Designing a nanobody against a DHHA1 domain-containing protein

A tyrosine on a helix, set between a glycine and a phenylalanine, is the landmark of this site on a DHHA1 domain-containing protein from Candidatus Saccharibacteria.

Target sequence: MWRLVALLETYPDGKLTARLRGNLPIADTVAGYFGGGGHPYAAGFRVYESYDEIVRELVTATDQALQEAEQG

Starting nanobody: QVQLVESGGGLVQAGGSLRLSCAASGSISGIKNMGWYRQAPGKQREVVATSTRDGYILYADSVKGRFTISRDNDKNTVDLQMNNLKPEDTADYYCRAMKAVSDDIYRVYWGQGTQVTVSS

The predicted pose of the binder on its target:
């Protein structure tokens, strides 16, 4: 059972890109925390921020978005 | 460069209220998202509330109904009204802003933080 999967790519200039996919309609909500967006099942963002900080923030934002989706 | 300056932290008893304020200055053109994160001792930093320039507001479940974020797009300020504070709200609170630096690419800026301590 898929909930949300994030593909993160980092670049030498400090850019990080994220592609979010899932089987619950939260990808655009999660991406929105980072200035991005897309569709509820497929979204992304691009940001100059460290990988470690983004992973930490992404886990938190995803958990909150999952809780909101399960209550809806 | 964007500078973020937080204010309003302090010591308060459980059940009390505080209002945090954050002002952005410097190269503020292109700021889209502004919000508040917090980090308690021994825990990872977590989102508290965020506001997009378009007016969408997201809250962590743990603060819904107690905290209210408000934003002034003309002044590039974001405030967090915190009511019915609990000891578990004790943390360093950080202002966070996201600014467009090129087409669809954003850079994240953090303030230095303001301490909120809620005593029982």
């Amino acid at each position: 059972m898929w909930r949300l999967v994030a593909l993160l790519e980092t670049y030498p200039d400090g850019k990080l890109t994220a592609r979010l996919r899932g089987n619950l309609p939260i990808a655009d909500t999660v991406a929105g925390y980072f200035g991005g967006g897309g569709h509820p099942y497929a979204a992304g963002f691009r940001v100059y921020e460290s990988y470690d900080e983004i992973v930490r923030e992404l886990v938190t934002a995803t958990d909150q978005a999952l809780q909101e989706a399960e209550q809806g | 460069q964007v500078q973020l300056v937080e204010s309003g932290g302090g010591l308060v008893q459980a059940g009390g209220s505080l209002r945090l304020s954050c002002a952005a200055s410097g190269s503020i053109s292109g700021i889209k998202n502004m919000g508040w994160y917090r980090q308690a001792p021994g825990k990872q930093r977590e989102v508290v509330a965020t506001s997009t320039r378009d007016g969408y507001i997201l809250y962590a479940d743990s603060v819904k109904g107690r905290f209210t974020i408000s934003r002034d797009n003309d002044k590039n300020t974001v405030d967090l009204q915190m009511n019915n504070l609990k000891p578990e709200d004790t943390a360093d609170y950080y202002c966070r802003a996201m600014k467009a630096v090129s087409d669809d690419i954003y850079r994240v800026y953090w303030g230095q933080g303001t301490q909120v301590t809620v005593s029982s």

All structures and binding effects described here are computed, not measured. Residues are numbered sequentially along each chain, without an antibody scheme. Substitutions are always in the binder, and each mutant is compared with the template, the best design so far.

1. What do Asn33His in CDR1 and Met98Val and Tyr106Trp in CDR3 do together? Result: The mutant is expected to be a weaker binder. Neither it nor the starting design can be placed reliably on the target, so contacts offer no explanation.

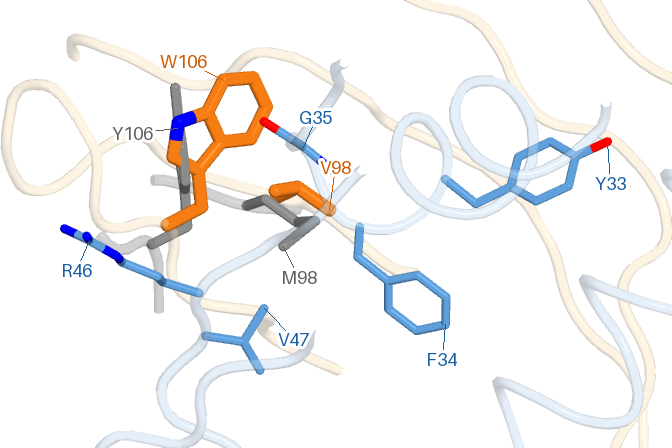
Tyr106Trp and Met98Val near target Tyr33, Phe34 and Val47, with old side chains gray, new ones orange and target residues blue. Dashes in these pictures mark polar contacts in a single prediction; a bond that most other predictions lack is treated as absent in the text.

2. How does Met98Leu fare alone? Result: Predicted binding is about the same. A flexible hydrophobic side chain becomes a branched one, the binding position remains uncertain, and the substitution is not kept.

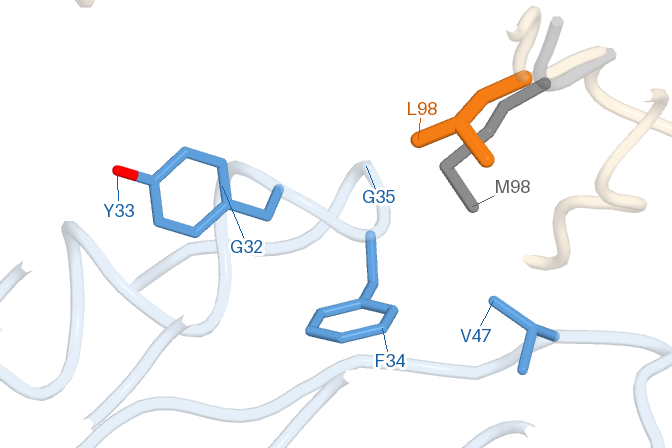
Met98Leu beside target Tyr33, Phe34 and Val47.

3. What follows from Arg96Leu, Ile105Trp and Tyr106Ser in CDR3? Result: A weaker binder is expected. The loop loses a positive charge and has its aromatic bulk moved, but without a dependable complex no single change can be blamed.

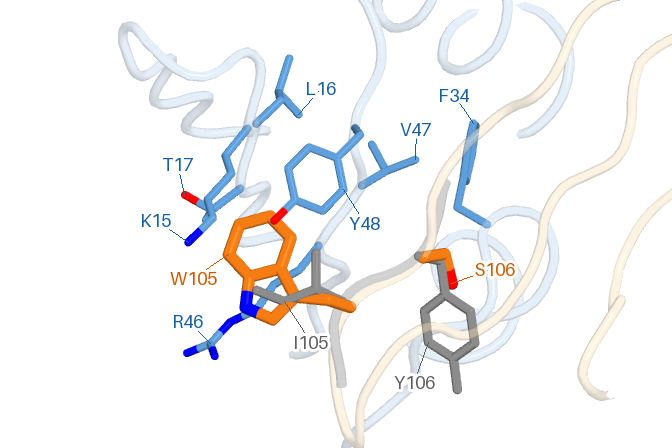
Ile105Trp and Tyr106Ser with target Lys15, Arg46 and Tyr48.

4. What if CDR3 takes two small polar residues, through Ile105Ser and Arg107Asn? Result: This mutant is expected to bind more weakly. It gives up a hydrophobic group and a charge, though their partners, if any, are unknown.

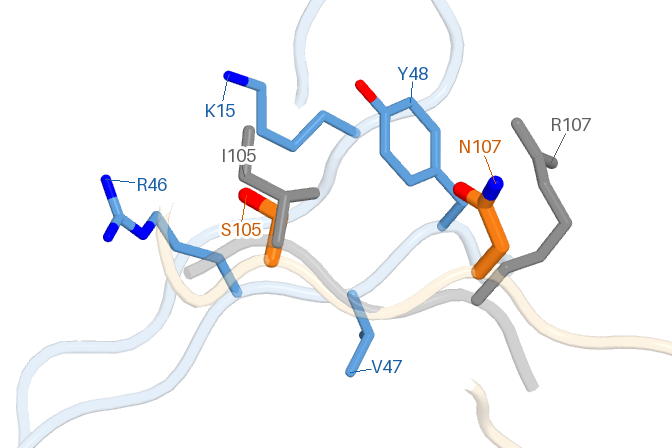
Ile105Ser and Arg107Asn near target Lys15, Arg46 and Tyr48.

5. What does Arg107Leu do by itself? Result: The prediction is a weaker binder. An aliphatic group replaces the charged one, and the model still settles on no trustworthy orientation.

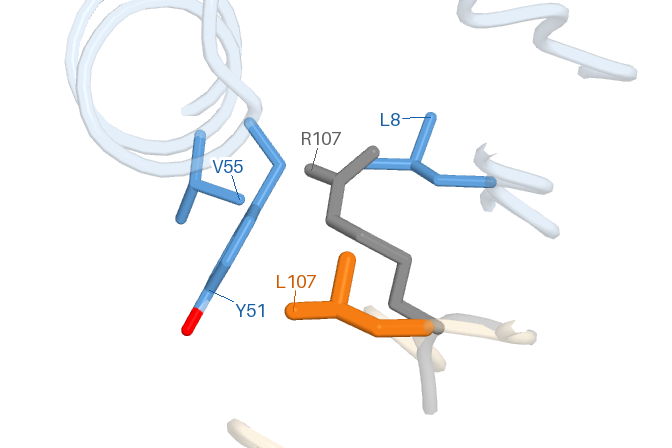
Arg107Leu near target Leu8, Tyr51 and Val55, with the old binder overlaid on the new pose.

6. How does an aromatic ring, Arg107Phe, compare? Result: It too is expected to give a weaker binder than the template. Placement remains unresolved, but the two single substitutions suggest that position 107 prefers arginine to a hydrophobic residue.

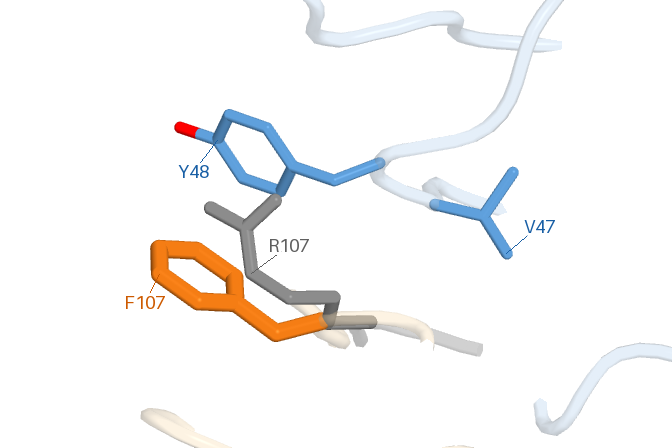
Arg107Phe beside target Val47 and Tyr48.

7. What is the effect of Ile105Gln? Result: Weaker binding is expected. A neutral polar side chain here yields no well-defined complex, and the starting design remains the template.

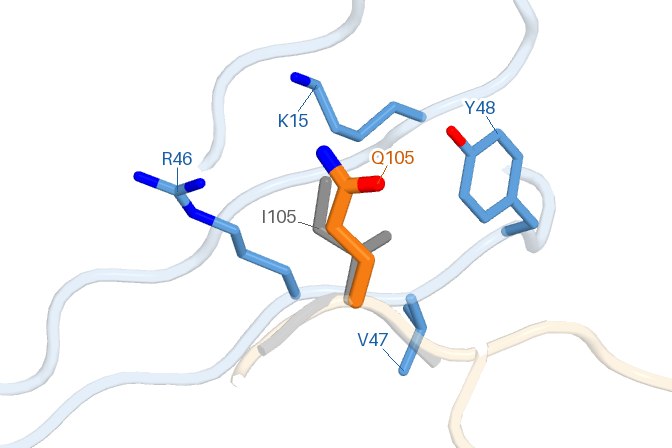
Ile105Gln with target Lys15, Arg46 and Tyr48.

8. What happens with Asn33Thr, Ile105Asp and Val108Ala? Result: This mutant is expected to be a stronger binder and becomes the template. A credible complex now appears. Binder Asp105 forms a salt bridge with target Arg46 and rests against Arg46 and Tyr48. Binder Ala108 makes a backbone-to-backbone hydrogen bond with target Tyr48 and touches Glu49, while binder Thr33 only grazes target Tyr33. Charge pairing may explain why aspartate suits position 105 where neutral glutamine does not, but the three substitutions share the credit.

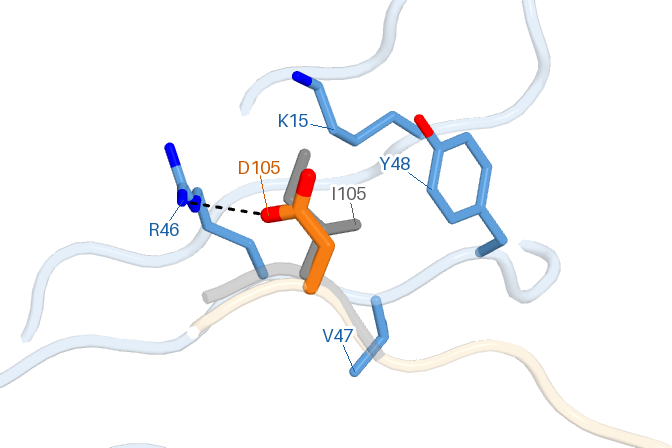
Ile105Asp with target Lys15, Arg46 and Tyr48.

9. What comes of Thr33Phe, Asp104Ser and Tyr106Arg? Result: A far weaker binder is expected. In the template, Asp104 forms a salt bridge with target Arg46, and binder Tyr106 lies against target Gly35 while pairing its backbone with those of Arg46 and Tyr48. The mutant has no reliable placement. Removing an acid and adding a base near Arg46 plausibly spoils the charge match, although the bulk of binder Phe33 may also matter.

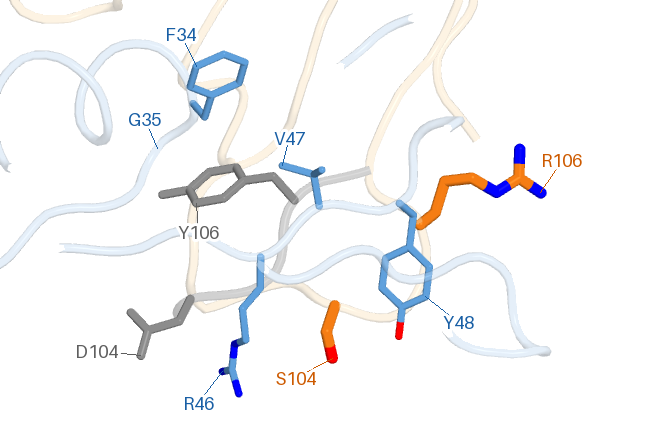
Tyr106Arg and Asp104Ser overlaid on the earlier design's pose, near target Gly35, Arg46 and Tyr48.

10. How do Tyr59Ser in CDR2 and the reversion Ala108Val perform? Result: The pair is expected to make a weaker binder. In the template, the backbones of these residues hydrogen-bond to target Gln64 and Tyr48, respectively, whereas the mutant's orientation is uncertain. Side chains can influence backbone fit, so branched valine may sit poorly here, but its effect is not isolated.

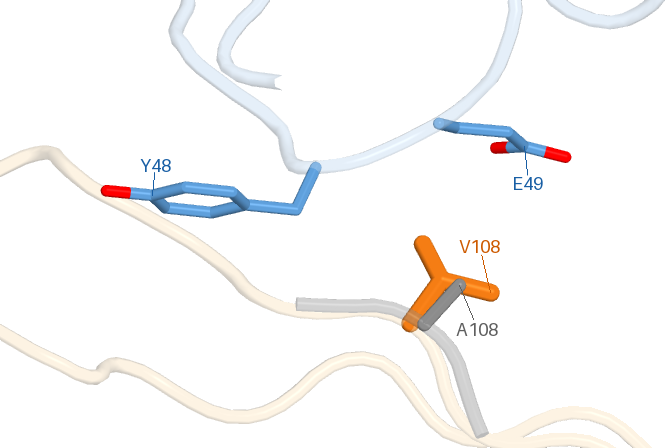
Ala108Val beside target Tyr48 and Glu49.

11. What about Tyr56Phe, Leu58Glu and Tyr106Ala? Result: The mutant is expected to be a much weaker binder. Template Tyr56 touches target Thr29, Gly32 and Tyr33, and template Leu58 nestles among target Tyr33, Thr60, Ala61 and Gln64. No convincing complex survives the changes. Possible causes include putting a charge in leucine's snug position and removing the ring that covers target Gly35.

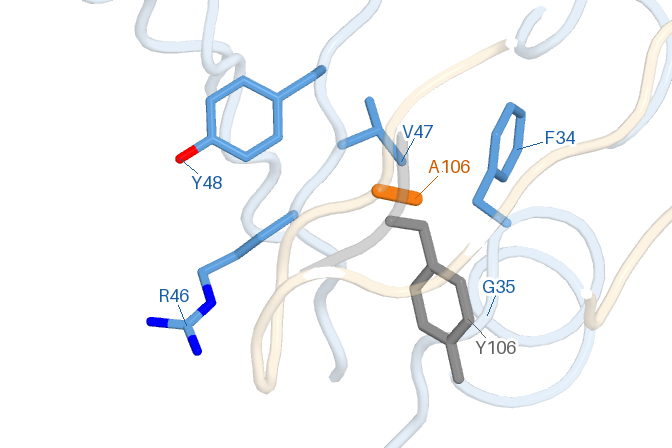
Tyr106Ala overlaid on the earlier design's pose, with target Gly35, Arg46 and Tyr48.

12. What does Met98Leu do when paired with Asp104Gly? Result: A stronger binder is expected, and both substitutions are carried forward. Binder residue 98 shifts its contact from target Val47 to Phe34, while Gly104 gives up the salt bridge and merely brushes target Arg46. New hydrogen bonds join binder Thr33 to the backbone of target Tyr33, the binder's Ile57 backbone to that tyrosine, and its Asp103 backbone to Arg46. Binder Ala108 loses its hold on target Tyr48 and Glu49. Since Met98Leu alone changes little in the starting design, glycine's flexibility may let the loop resettle, or leucine may help only in this newer setting.

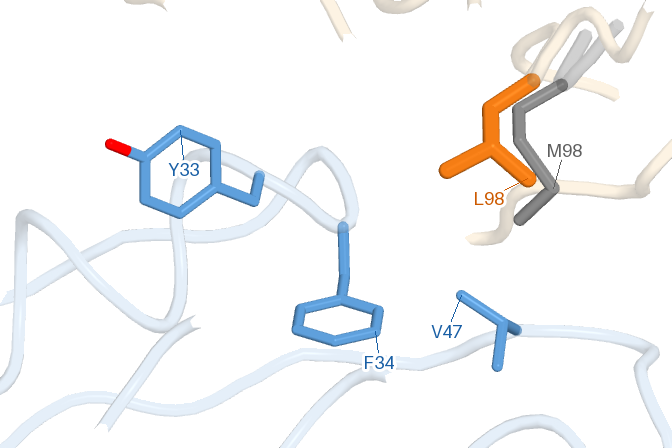
Met98Leu among target Tyr33, Phe34 and Val47.

13. How does the template respond to Gly104Ser, Asp105Leu and Arg107Lys? Result: Binding is expected to be weaker. Leu105 lies against target Lys15, Arg46, Val47 and Tyr48 but cannot make aspartate's salt bridges to Lys15 and Arg46. The other two positions keep their contacts. Binder Ala108 regains its backbone bond, while hydrogen bonds from binder Ile57 to target Tyr33 and binder Trp110 to target Glu49 disappear. Hydrophobic contact seems a poor replacement for charge pairing here.

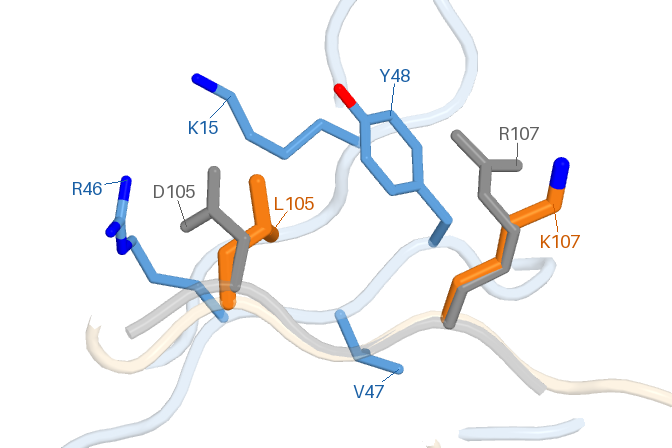
Asp105Leu and Arg107Lys near target Lys15, Arg46 and Tyr48.

14. What does Ile57Thr change in CDR2? Result: The mutant is expected to be a stronger binder and takes over as template. Both residues hydrogen-bond through their backbone to target Tyr33 and Gln64, so the contacts do not explain the gain. The smaller, more polar threonine may be better suited to solvent exposure.

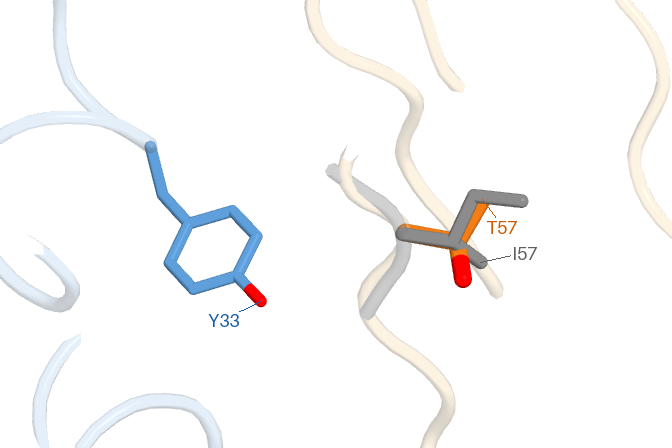
Ile57Thr beside target Tyr33.

15. What is the effect of Ser29Phe in CDR1? Result: Expected binding is essentially unchanged, so serine stays. Neither side chain makes lasting contact with the target, which probably leaves the ring nothing to contribute.

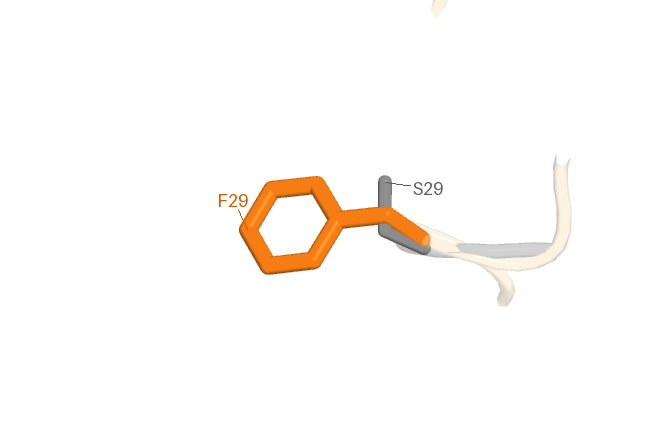
Ser29Phe, with no target residue near enough to draw.

16. What do Lys32Gln, Asp54Gly and Tyr56Asp bring? Result: The combination is expected to be a stronger binder and is kept. Binder Gln32 settles against target Gly35, whereas lysine has no steady partner. Binder Asp56 sits against target Tyr33, which the template's tyrosine only skims. Position 54 makes no steady contact either way. Closer fit may account for the gain, but no substitution is tested alone.

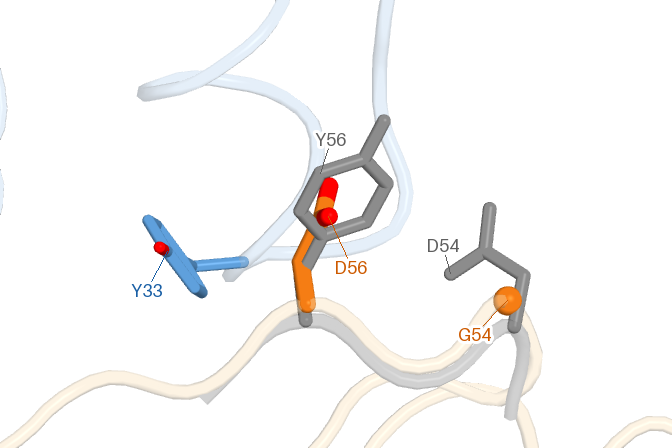
Tyr56Asp and Asp54Gly with target Tyr33.

Mutant 16 is the best design overall. Its interface is confidently modelled, and it is expected to be a far stronger binder than the start. It carries Lys32Gln, Asn33Thr, Asp54Gly, Tyr56Asp, Ile57Thr, Met98Leu, Asp104Gly, Ile105Asp and Val108Ala.

Final nanobody: QVQLVESGGGLVQAGGSLRLSCAASGSISGIQTMGWYRQAPGKQREVVATSTRGGDTLYADSVKGRFTISRDNDKNTVDLQMNNLKPEDTADYYCRALKAVSDGDYRAYWGQGTQVTVSS

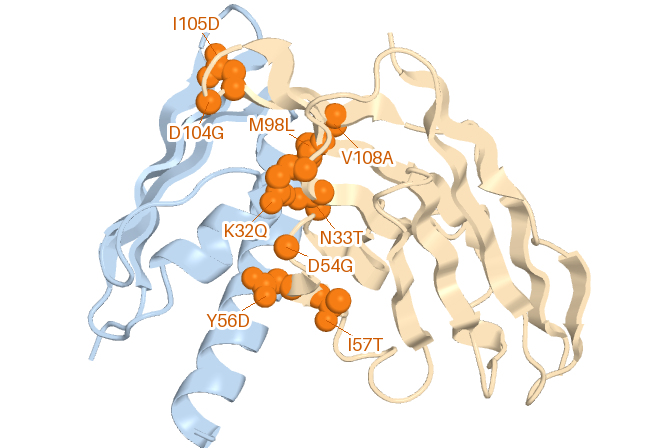
The final complex, with the target pale blue, the binder pale orange and side chains that differ from the start as orange spheres.

What does this target want from a binder? Along the target strand from Arg46 to Tyr48, the predictions favor a CDR3 that pairs backbone to backbone. They favor aspartate at binder position 105 to meet target Lys15 and Arg46, tyrosine at 106 over target Gly35, and arginine at 107 against target Tyr48. A second acid at 104 appears dispensable, with glycine favored there alongside Leu98, which touches target Phe34.

Around target Tyr33 and Gln64, the favored design combines hydrophobic Leu58 with compact polar Thr33, Asp56 and Thr57. Its Arg45 and Arg96 add salt bridges to target Glu53 and Glu57, respectively.

The predictions argue against leucine or phenylalanine at binder position 107 and uncharged residues at 105. On the evidence of combined substitutions only, they also disfavor replacing Tyr106 or putting an acid at 58.